# Fitting a minibinder to a bacterial UspA domain

The binder covered a patch of a bacterial UspA domain protein made of a hydrophobic loop, the face of a helix mixing aliphatic side chains with glutamates, and a neighboring stretch bearing tyrosines.

Target sequence: MGSIVVGVDGSEGSRRALLAALEEARLRKLPLRTVYVLDRRYLDPEWGVLVAPPIKELEKEARGILEKLVASVADQAKGVDVQQEVVLAEKHGTARTLLDHASDAELLVVGSRGHGGFAGLLLGSVSHQVLQFADCPVLVVPRGAH

Starting minibinder, 89 residues: SNKMAIVVLYKLGGKTAIDIYTEEGEVIYAQFVPPSIREKLAEAALEVRYIGDTQIAKLNEELLEKFIRENLDLDEAVIRYILRKVFGN

A model of the two together, with the target as the first chain:
Amino acid sequence: MGSIVVGVDGSEGSRRALLAALEEARLRKLPLRTVYVLDRRYLDPEWGVLVAPPIKELEKEARGILEKLVASVADQAKGVDVQQEVVLAEKHGTARTLLDHASDAELLVVGSRGHGGFAGLLLGSVSHQVLQFADCPVLVVPRGAH
Amino acid sequence: SNKMAIVVLYKLGGKTAIDIYTEEGEVIYAQFVPPSIREKLAEAALEVRYIGDTQIAKLNEELLEKFIRENLDLDEAVIRYILRKVFGN
């Protein structure tokens, strides 16, 4: 039995992506895996970081973000088996880590942009890479009323 | 909270670096940043001091969060960690 996977990053778009994923999970009667990818490469000295938070503290913060996000949609989550997962990106960036984690998903749901989106871009780097390399159906959830 | 973040911008190896400290003097995050951050930090801070090329700024929680989100492009988990360590959220 498959699952639906939604990638979240704590941005405003994450809630909208989660709501769309919940609707799909309900319609298909599948569990929903809510996945926060923690990309420690961005935090490493090679990427310009001089003092990084301990990884275990970041995992704790990521779990807190997931808990609050899922709680914020508790009414919409009724009847859906919602799982929460923090995944550490060790070798690859966020998009590849998410794709590897979702390799057996029936549907992968992502927002159109994440943190730090640039003006004029339609897709953030994660959603662009997910669309380019995914082996399963992908649902890209755009920002609000575009 | 009455707590203040201390944010220090300085030159390191020809690059511009930023440190974020607790009031107790613990550096909890540091990174290289564009030199343009100097003006942004001065605009955001409640107080700014200069010792040579080093800029020392004090920010409360609201101002620090706004500065980080507008200028540093950090992962949400990192932002939450910084705010918790400095302000005890």
């Amino acid at each position: 039995m498959g699952s639906i996977v939604v990638g979240v990053d704590g941005s405003e778009g994450s809630r909208r992506a989660l709501l769309a994923a919940l609707e799909e999970a309900r319609l298909r009667k599948l569990p929903l895996r809510t996945v926060y990818v923690l990309d420690r490469r961005y935090l490493d000295p090679e990427w310009g970081v001089l003092v990084a938070p301990p990884i275990k503290e970041l995992e704790k913060e990521a779990r807190g973000i997931l808990e609050k996000l899922v709680a914020s949609v508790a009414d919409q989550a009724k009847g859906v088996d919602v799982q929460q997962e923090v995944v550490l990106a060790e070798k690859h960036g966020t998009a590849r880590t998410l794709l590897d984690h979702a390799s057996d998903a029936e549907l992968l749901v992502v927002g159109s942009r994440g943190h730090g989106g640039f003006a004029g871009l339609l897709l953030g780097s994660v959603s662009h890479q997910v669309l380019q390399f995914a082996d399963c159906p992908v649902l890209v959830v755009p920002r609000g009323a575009h | 909270s009455n707590k203040m973040a201390i944010v220090v911008l300085y030159k390191l190896g020809g690059k511009t670096a930023i440190d974020i400290y607790t009031e107790e003097g613990e550096v909890i995050y540091a990174q290289f940043v564009p030199p343009s951050i100097r003006e942004k930090l001065a605009e955001a801070a409640l107080e700014v001091r200069y010792i040579g090329d080093t800029q020392i700024a004090k920010l409360n929680e609201e101002l620090l969060e706004k500065f980080i989100r507008e200028n540093l492009d950090l992962d949400e988990a990192v932002i939450r960690y910084i705010l918790r360590k400095v302000f005890g959220n």

The binder's third strand paired with the target loop along G48 to V51. Its third helix lay against the target helix spanning E57 to I65, and the loop leading into it met target Y36 and Y42.

All structures and outcomes here were computed by a structure prediction model rather than measured, and real binding may differ. Each variant carried replacements in the binder and was compared with the running best, initially the starting design.

## 1. L74→H and E76→Y

The pair L74→H and E76→Y was strongly disfavored by the calculation. Binder L74, in the loop, had rested against target Y42, and E76, on the third helix, against target G10, I65 and H115. The variant could not be placed reliably. A lost hydrophobic contact or a crowding ring could have been responsible.

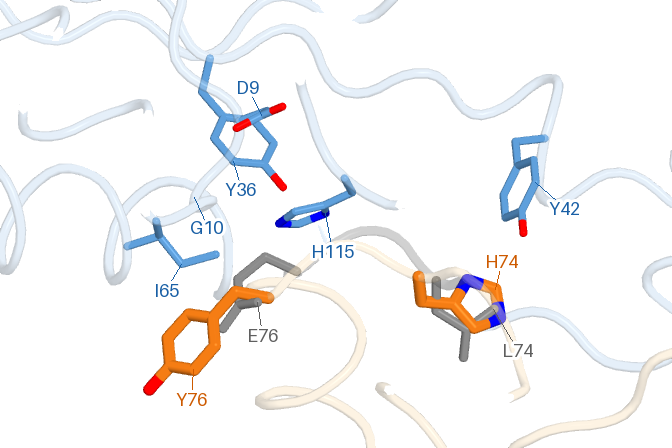
L74→H and E76→Y are overlaid on the earlier pose near target Y42, I65 and H115, with old side chains gray, new ones orange and target residues blue. The close-ups each come from a single predicted structure, whose polar contacts are dashed; the discussion ignores those that don't recur across predictions.

## 2. A77→G

A77→G, in the third helix, was predicted to weaken binding greatly. The alanine had touched target A62 while its backbone hydrogen-bonded to target Y36, and with glycine no dependable complex emerged. Glycine can still make backbone bonds, so the likelier costs were the missing methyl group and a less stable helix.

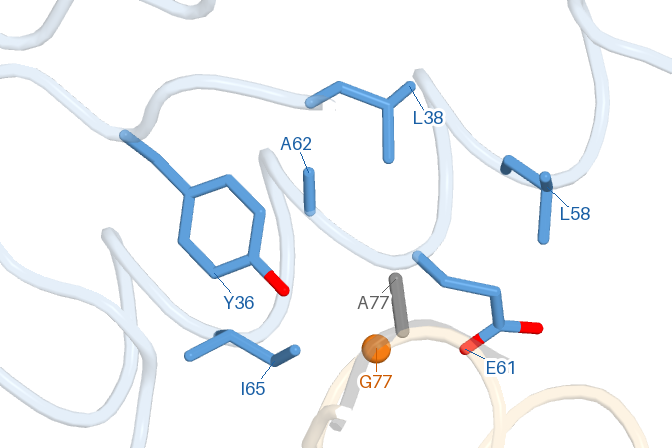
A77→G is superimposed on the earlier pose beside target Y36, L58 and A62.

## 3. D75→F

The loop replacement D75→F was far inferior by the score. The aspartate had hydrogen-bonded to target Y36, whereas the variant's placement was uncertain. A phenyl ring cannot replace that bond and may have been too bulky for the approach to the helix.

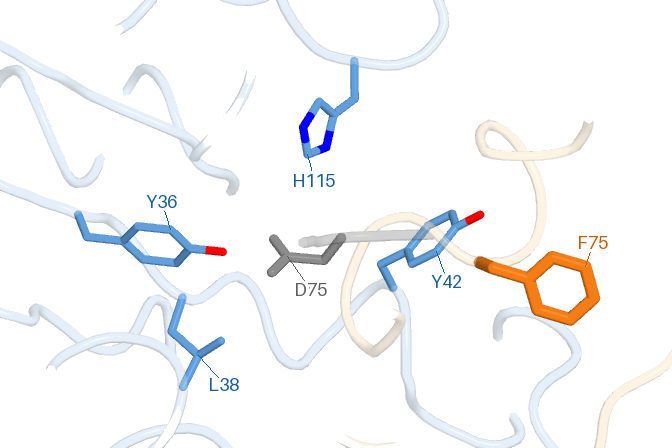
D75→F is laid onto the earlier pose among target Y36, L38, Y42 and H115.

## 4. A30→V and R80→L

Together, A30→V and R80→L were predicted to be highly deleterious. Binder A30, on the third strand, had paired its backbone with target L50 and V51, and R80, on the third helix, had lain against target E61 and I65. No convincing arrangement remained. Valine may have crowded the pairing, or leucine may have suited the acidic neighbor poorly.

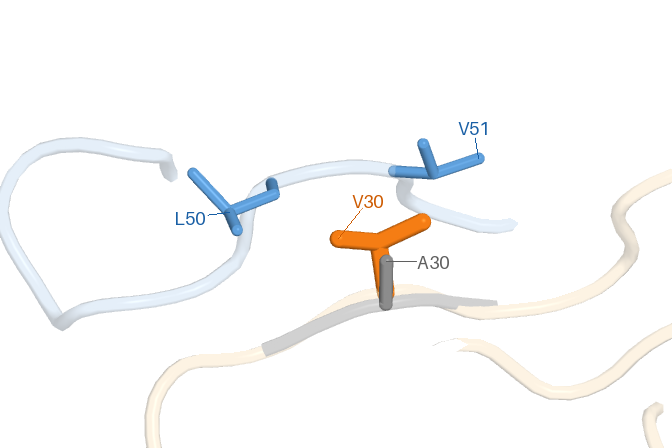
A30→V is shown on the earlier pose with target L50 and V51.

## 5. V78→F

The calculation heavily disfavored V78→F. From the third helix, valine had made a hydrophobic contact with target L58, but the phenylalanine variant had no well-defined position. Since both side chains are nonpolar, size or shape was the probable difficulty.

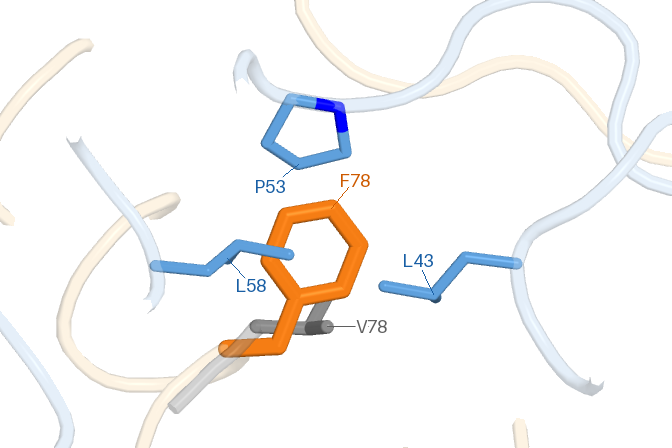
V78→F is overlaid on the earlier pose near target L43, P53 and L58.

## 6. L72→F and R84→A

Combining L72→F with R84→A was predicted to weaken binding sharply. Binder L72, in the second helix, had no persistent target contact, while R84, in the third, formed a salt bridge with target E61. The docking became unreliable, perhaps because alanine removed that charge pair, though the larger ring could also have disturbed the binder's fold.

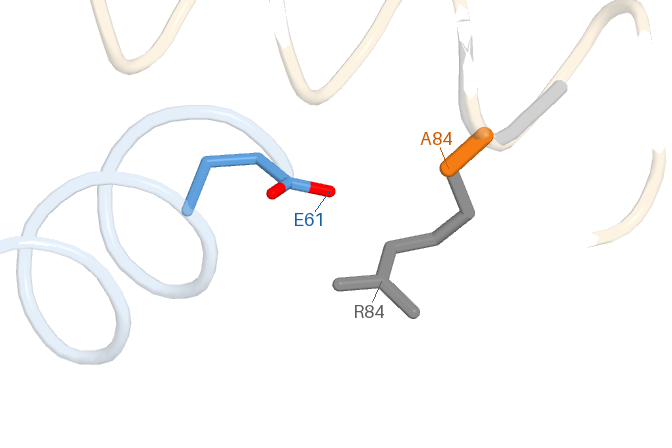
R84→A is placed on the earlier pose opposite target E61.

## 7. V27→Y

By the score, V27→Y was greatly inferior. This valine, in the loop before the third strand, had nestled against target V51, and the variant gave no trustworthy binding geometry. A long ring with a polar tip probably fitted this small aliphatic contact badly.

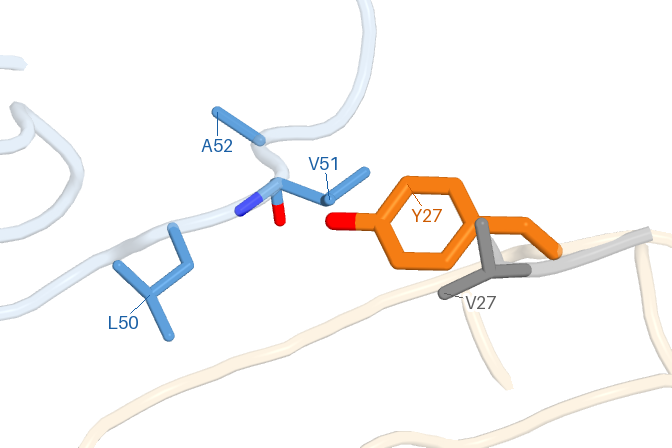
V27→Y is superimposed on the earlier pose by target L50, V51 and A52.

## 8. A30→G

A30→G was predicted to be severely deleterious. Besides its backbone bonds, the alanine had made close contact with target L50 and V51, and without it the model could not settle on a complex. Glycine presumably gave up that contact and loosened the strand. The earlier valine variant also fared badly, although its second replacement clouded the comparison.

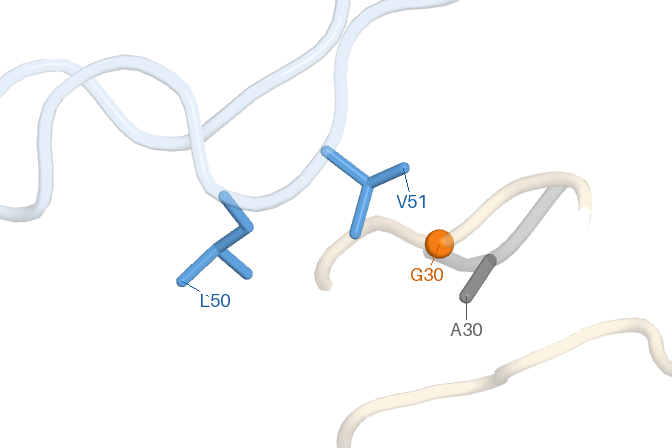
A30→G appears alongside target L50 and V51.

## 9. D75→Q and V78→S

With D75→Q and V78→S, the design was strongly disfavored by the calculation. The original residues had supplied a hydrogen bond to target Y36 and a nonpolar contact with target L58, respectively, and the new contacts could not be assigned with confidence. Glutamine changes reach and charge, while serine offers little hydrophobic surface, so either could have mattered.

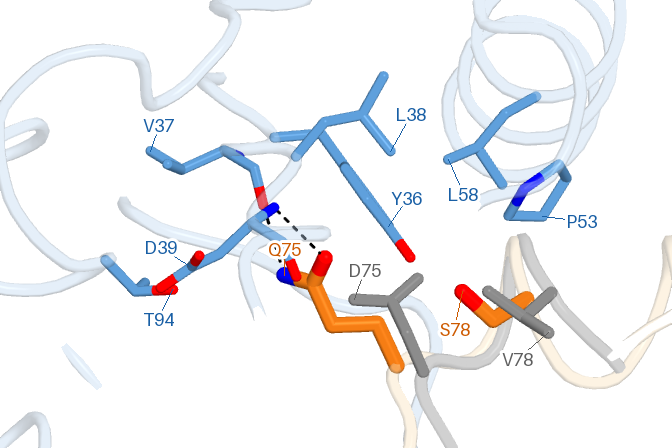
D75→Q and V78→S are shown with target residues including Y36, D39 and L58.

## 10. Y21→R and T54→I

Y21→R and T54→I, on the second and fifth strands, were together predicted to strengthen binding. Neither position held a steady target contact before or after. Elsewhere, target E61 exchanged a contact with binder R80 for one with binder A77, which hardly explained the gain. An effect through the binder's own sheet was plausible, and both replacements entered the running best.

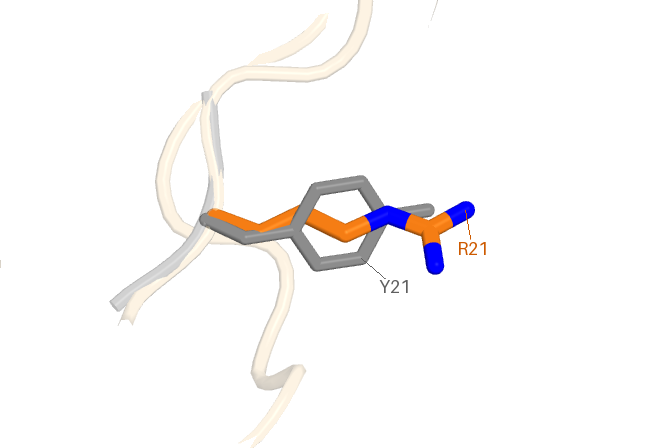
Y21→R is shown with no target residue near enough to draw.

## 11. L12→K

The calculation favored L12→K, on the first strand. Lysine kept the leucine's contact with target L50, and binder Y29 gained one with target Y42. Lysine's methylene chain may have preserved the nonpolar contact while its charged tip suited the solvent. The replacement was carried forward with Y21→R and T54→I.

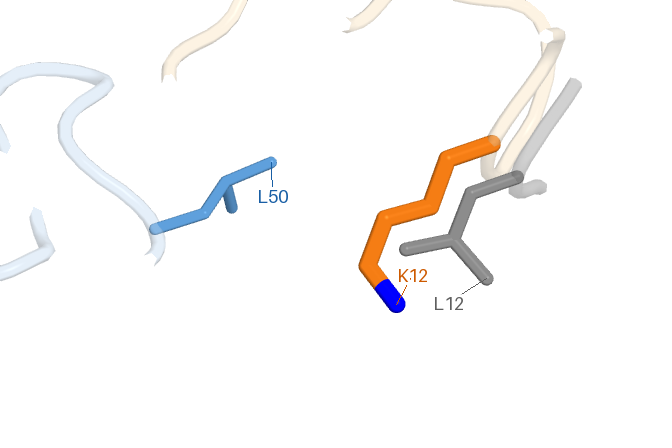
L12→K is seen next to target L50.

## 12. K11→P

K11→P was predicted to be deleterious. Neither residue engaged the target from this first-strand site, yet binder Y29 lost target Y42 and V49, and the backbone hydrogen bond between binder D73 and target R41 disappeared. Binder D75 gained a hydrogen bond and close contact with target Y36. Proline lacks an amide hydrogen and may have distorted the sheet.

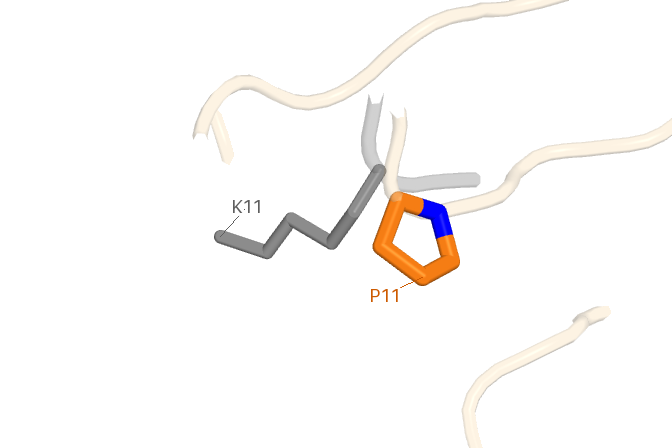
K11→P is shown without target residues, none being close enough.

## 13. F87→Y

Adding a hydroxyl through F87→Y gave a design inferior by the score. This third-helix position had no lasting target contact in either form. Again binder Y29 left target Y42 and V49, binder D73 lost target R41, and binder D75 bonded to target Y36. Any effect of the hydroxyl was presumably indirect.

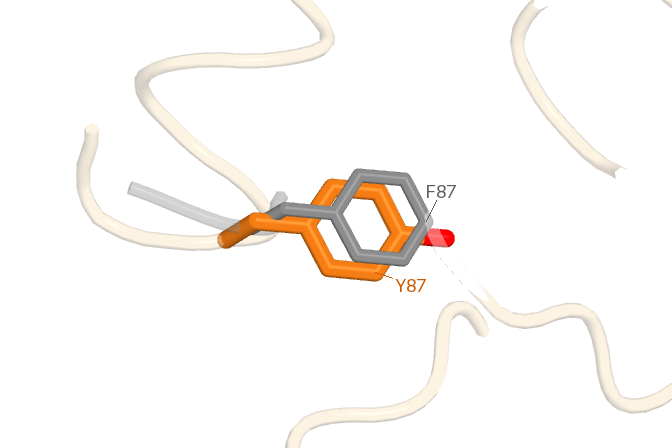
F87→Y is pictured with no target residue in drawing range.

## 14. Q55→M

Q55→M, on the fifth strand, was disfavored by the calculation. Neither side chain steadily touched the target, but binder Y29 and D73 lost the same contacts as in the preceding variant, and binder D75 again bonded to target Y36. The contacts did not reveal why such different replacements produced a shared shift.

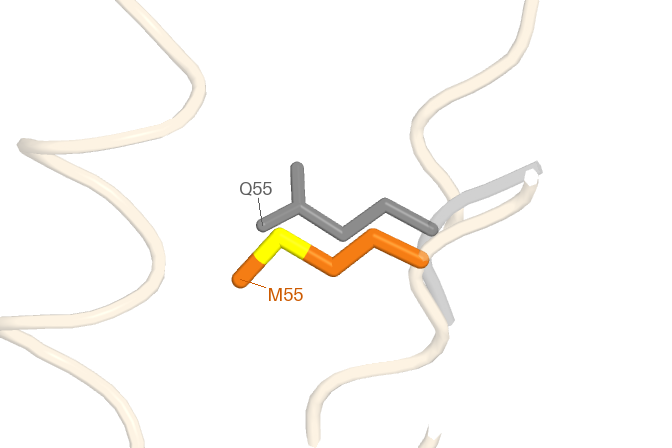
Q55→M appears with no target residue close enough to include.

## 15. F32→Y and Q55→M

Pairing F32→Y with Q55→M was predicted to weaken binding. On the third strand, tyrosine retained the phenylalanine's backbone bond to target G48 and its contacts with target G48 and L50. Binder M55 stayed out of the interface, and binder E76 gained a hydrogen bond to target H115. Nothing here explained the decline, and since Q55→M was disfavored alone, the tyrosine could not be blamed.

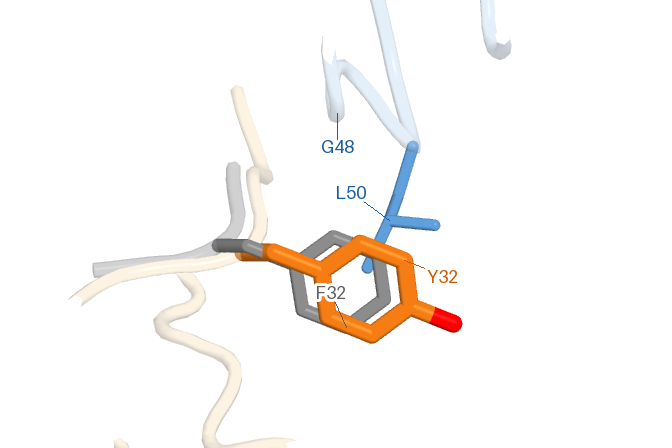
F32→Y is drawn beside target G48 and L50.

## 16. E26→R and F87→Y

The variant carrying E26→R and F87→Y was inferior by the score. Neither the loop position 26 nor the helical position 87 made stable target contacts, before or after. Target Y42 nevertheless lost its contacts with binder Y29 and L74, which may have accounted for the cost. The charge reversal's own contribution remained unresolved.

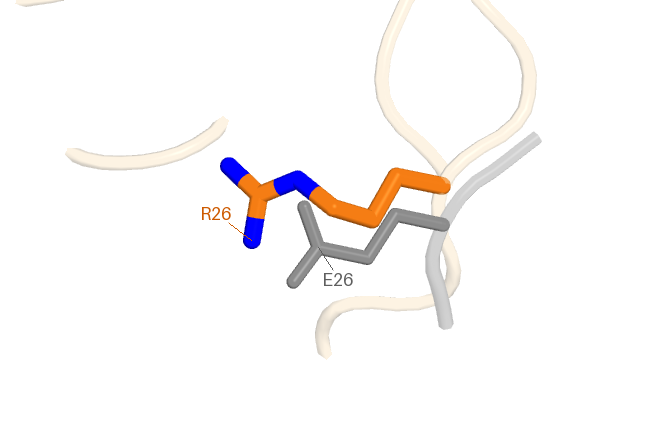
E26→R is displayed with no target residue nearby to draw.

## 17. A17→V and E26→R

A17→V with E26→R was predicted to weaken binding substantially. On the second strand, alanine had only grazed target L50, whereas valine pressed against it, and binder K12 lost its contact there. Binder R26 remained unengaged. Binder Y29 lost target Y42 and binder D73 lost target R41, while binder D75 bonded to target Y36. Valine may have displaced the lysine and shifted the interface, but it was never tested alone.

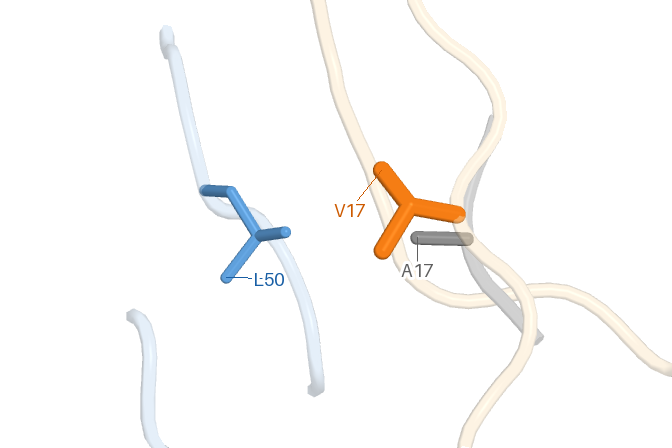
A17→V is shown next to target L50.

## 18. R80→A and R84→H

The calculation disfavored R80→A and R84→H, both on the third helix. Binder R80 had leaned on target I65, whereas alanine touched target E61. Binder R84 had formed salt bridges with target E57 and E61, whereas histidine contacted and hydrogen-bonded to E61 only. Binder E76 also traded target I65 for G10, and binder D75 lost a bond to the backbone of target D39. Shorter, largely uncharged side chains probably complemented this acidic helix less well.

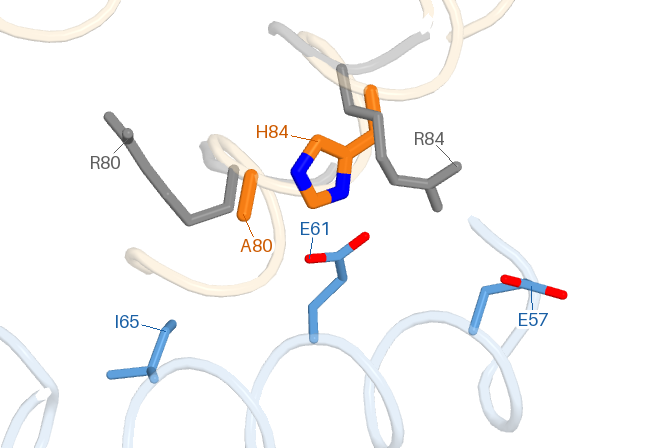
R80→A and R84→H are shown with target E57, E61 and I65.

## 19. Y29→I and L72→M

Y29→I and L72→M were jointly predicted to be deleterious. The third-strand tyrosine had spanned target Y42, V49 and P53, while isoleucine merely brushed target V51. Methionine lost the leucine's marginal contact with target R41. Binder D73 and L74 also parted from target R41 and Y42, respectively. These losses apparently outweighed a new contact between binder Y81 and target L58, and the move of binder D75 away from the like-charged target D39 to bond with target Y36.

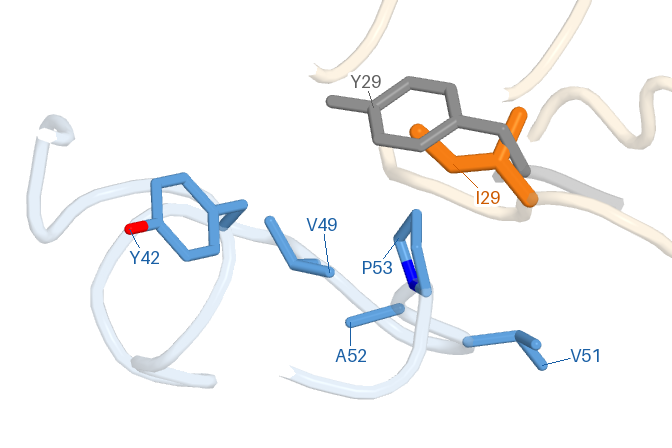
Y29→I is seen among target Y42, V49, V51 and P53.

## The best design and what the target favors

The overall best was variant 11, carrying Y21→R, T54→I and L12→K, and it was far superior to the starting design by the score.

Final sequence: SNKMAIVVLYKKGGKTAIDIRTEEGEVIYAQFVPPSIREKLAEAALEVRYIGDIQIAKLNEELLEKFIRENLDLDEAVIRYILRKVFGN

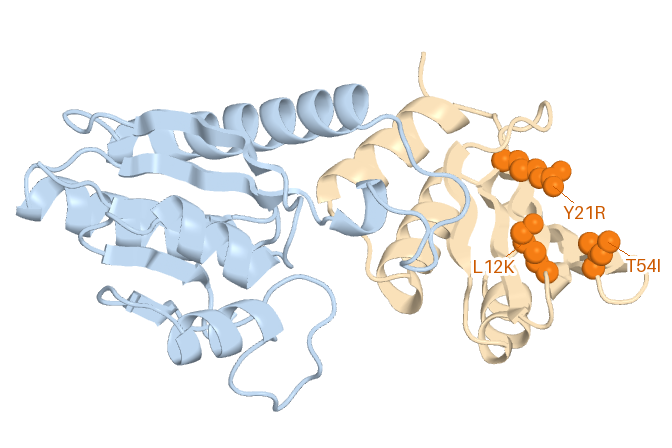
The whole final complex is shown with the target pale blue, the binder pale orange and the side chains that differ from the start as orange spheres.

The final interface was confidently modelled. Along the target's hydrophobic loop, the predictions favored a paired strand, with a small alanine at binder position 30 against target L50 and V51, and binder F32 against target G48 and L50. Beside these lay the binder's compact V27, the long chain of K12 and the broad ring of Y29. That ring's contact with target Y42 appeared with L12→K and vanished in most of the later, inferior variants.

Against the target helix, the predictions favored small nonpolar side chains, with binder A77 at target A62 and binder V78 at target L58. The binder's arginines at 80 and 84, changed only in paired replacements, supplied reach toward target I65 and charge for target E57 and E61. Binder E76 met target I65 and H115, and the untested Y81 covered target P53, P54 and E57. In the preceding loop, binder L74 lay against target Y42, and a short acidic residue seemed preferred at binder position 75, which in the final model formed a salt bridge with target R41 despite the nearby charge of target D39.

The calculations argued against glycine at binder positions 30 and 77, aromatic bulk at 27, 75 and 78, and proline at 11, and even mild changes outside the interface could carry a cost. They favored keeping the central side chains intact, with the predicted gains coming from the binder's sheet, at the edge of the interface or beyond it.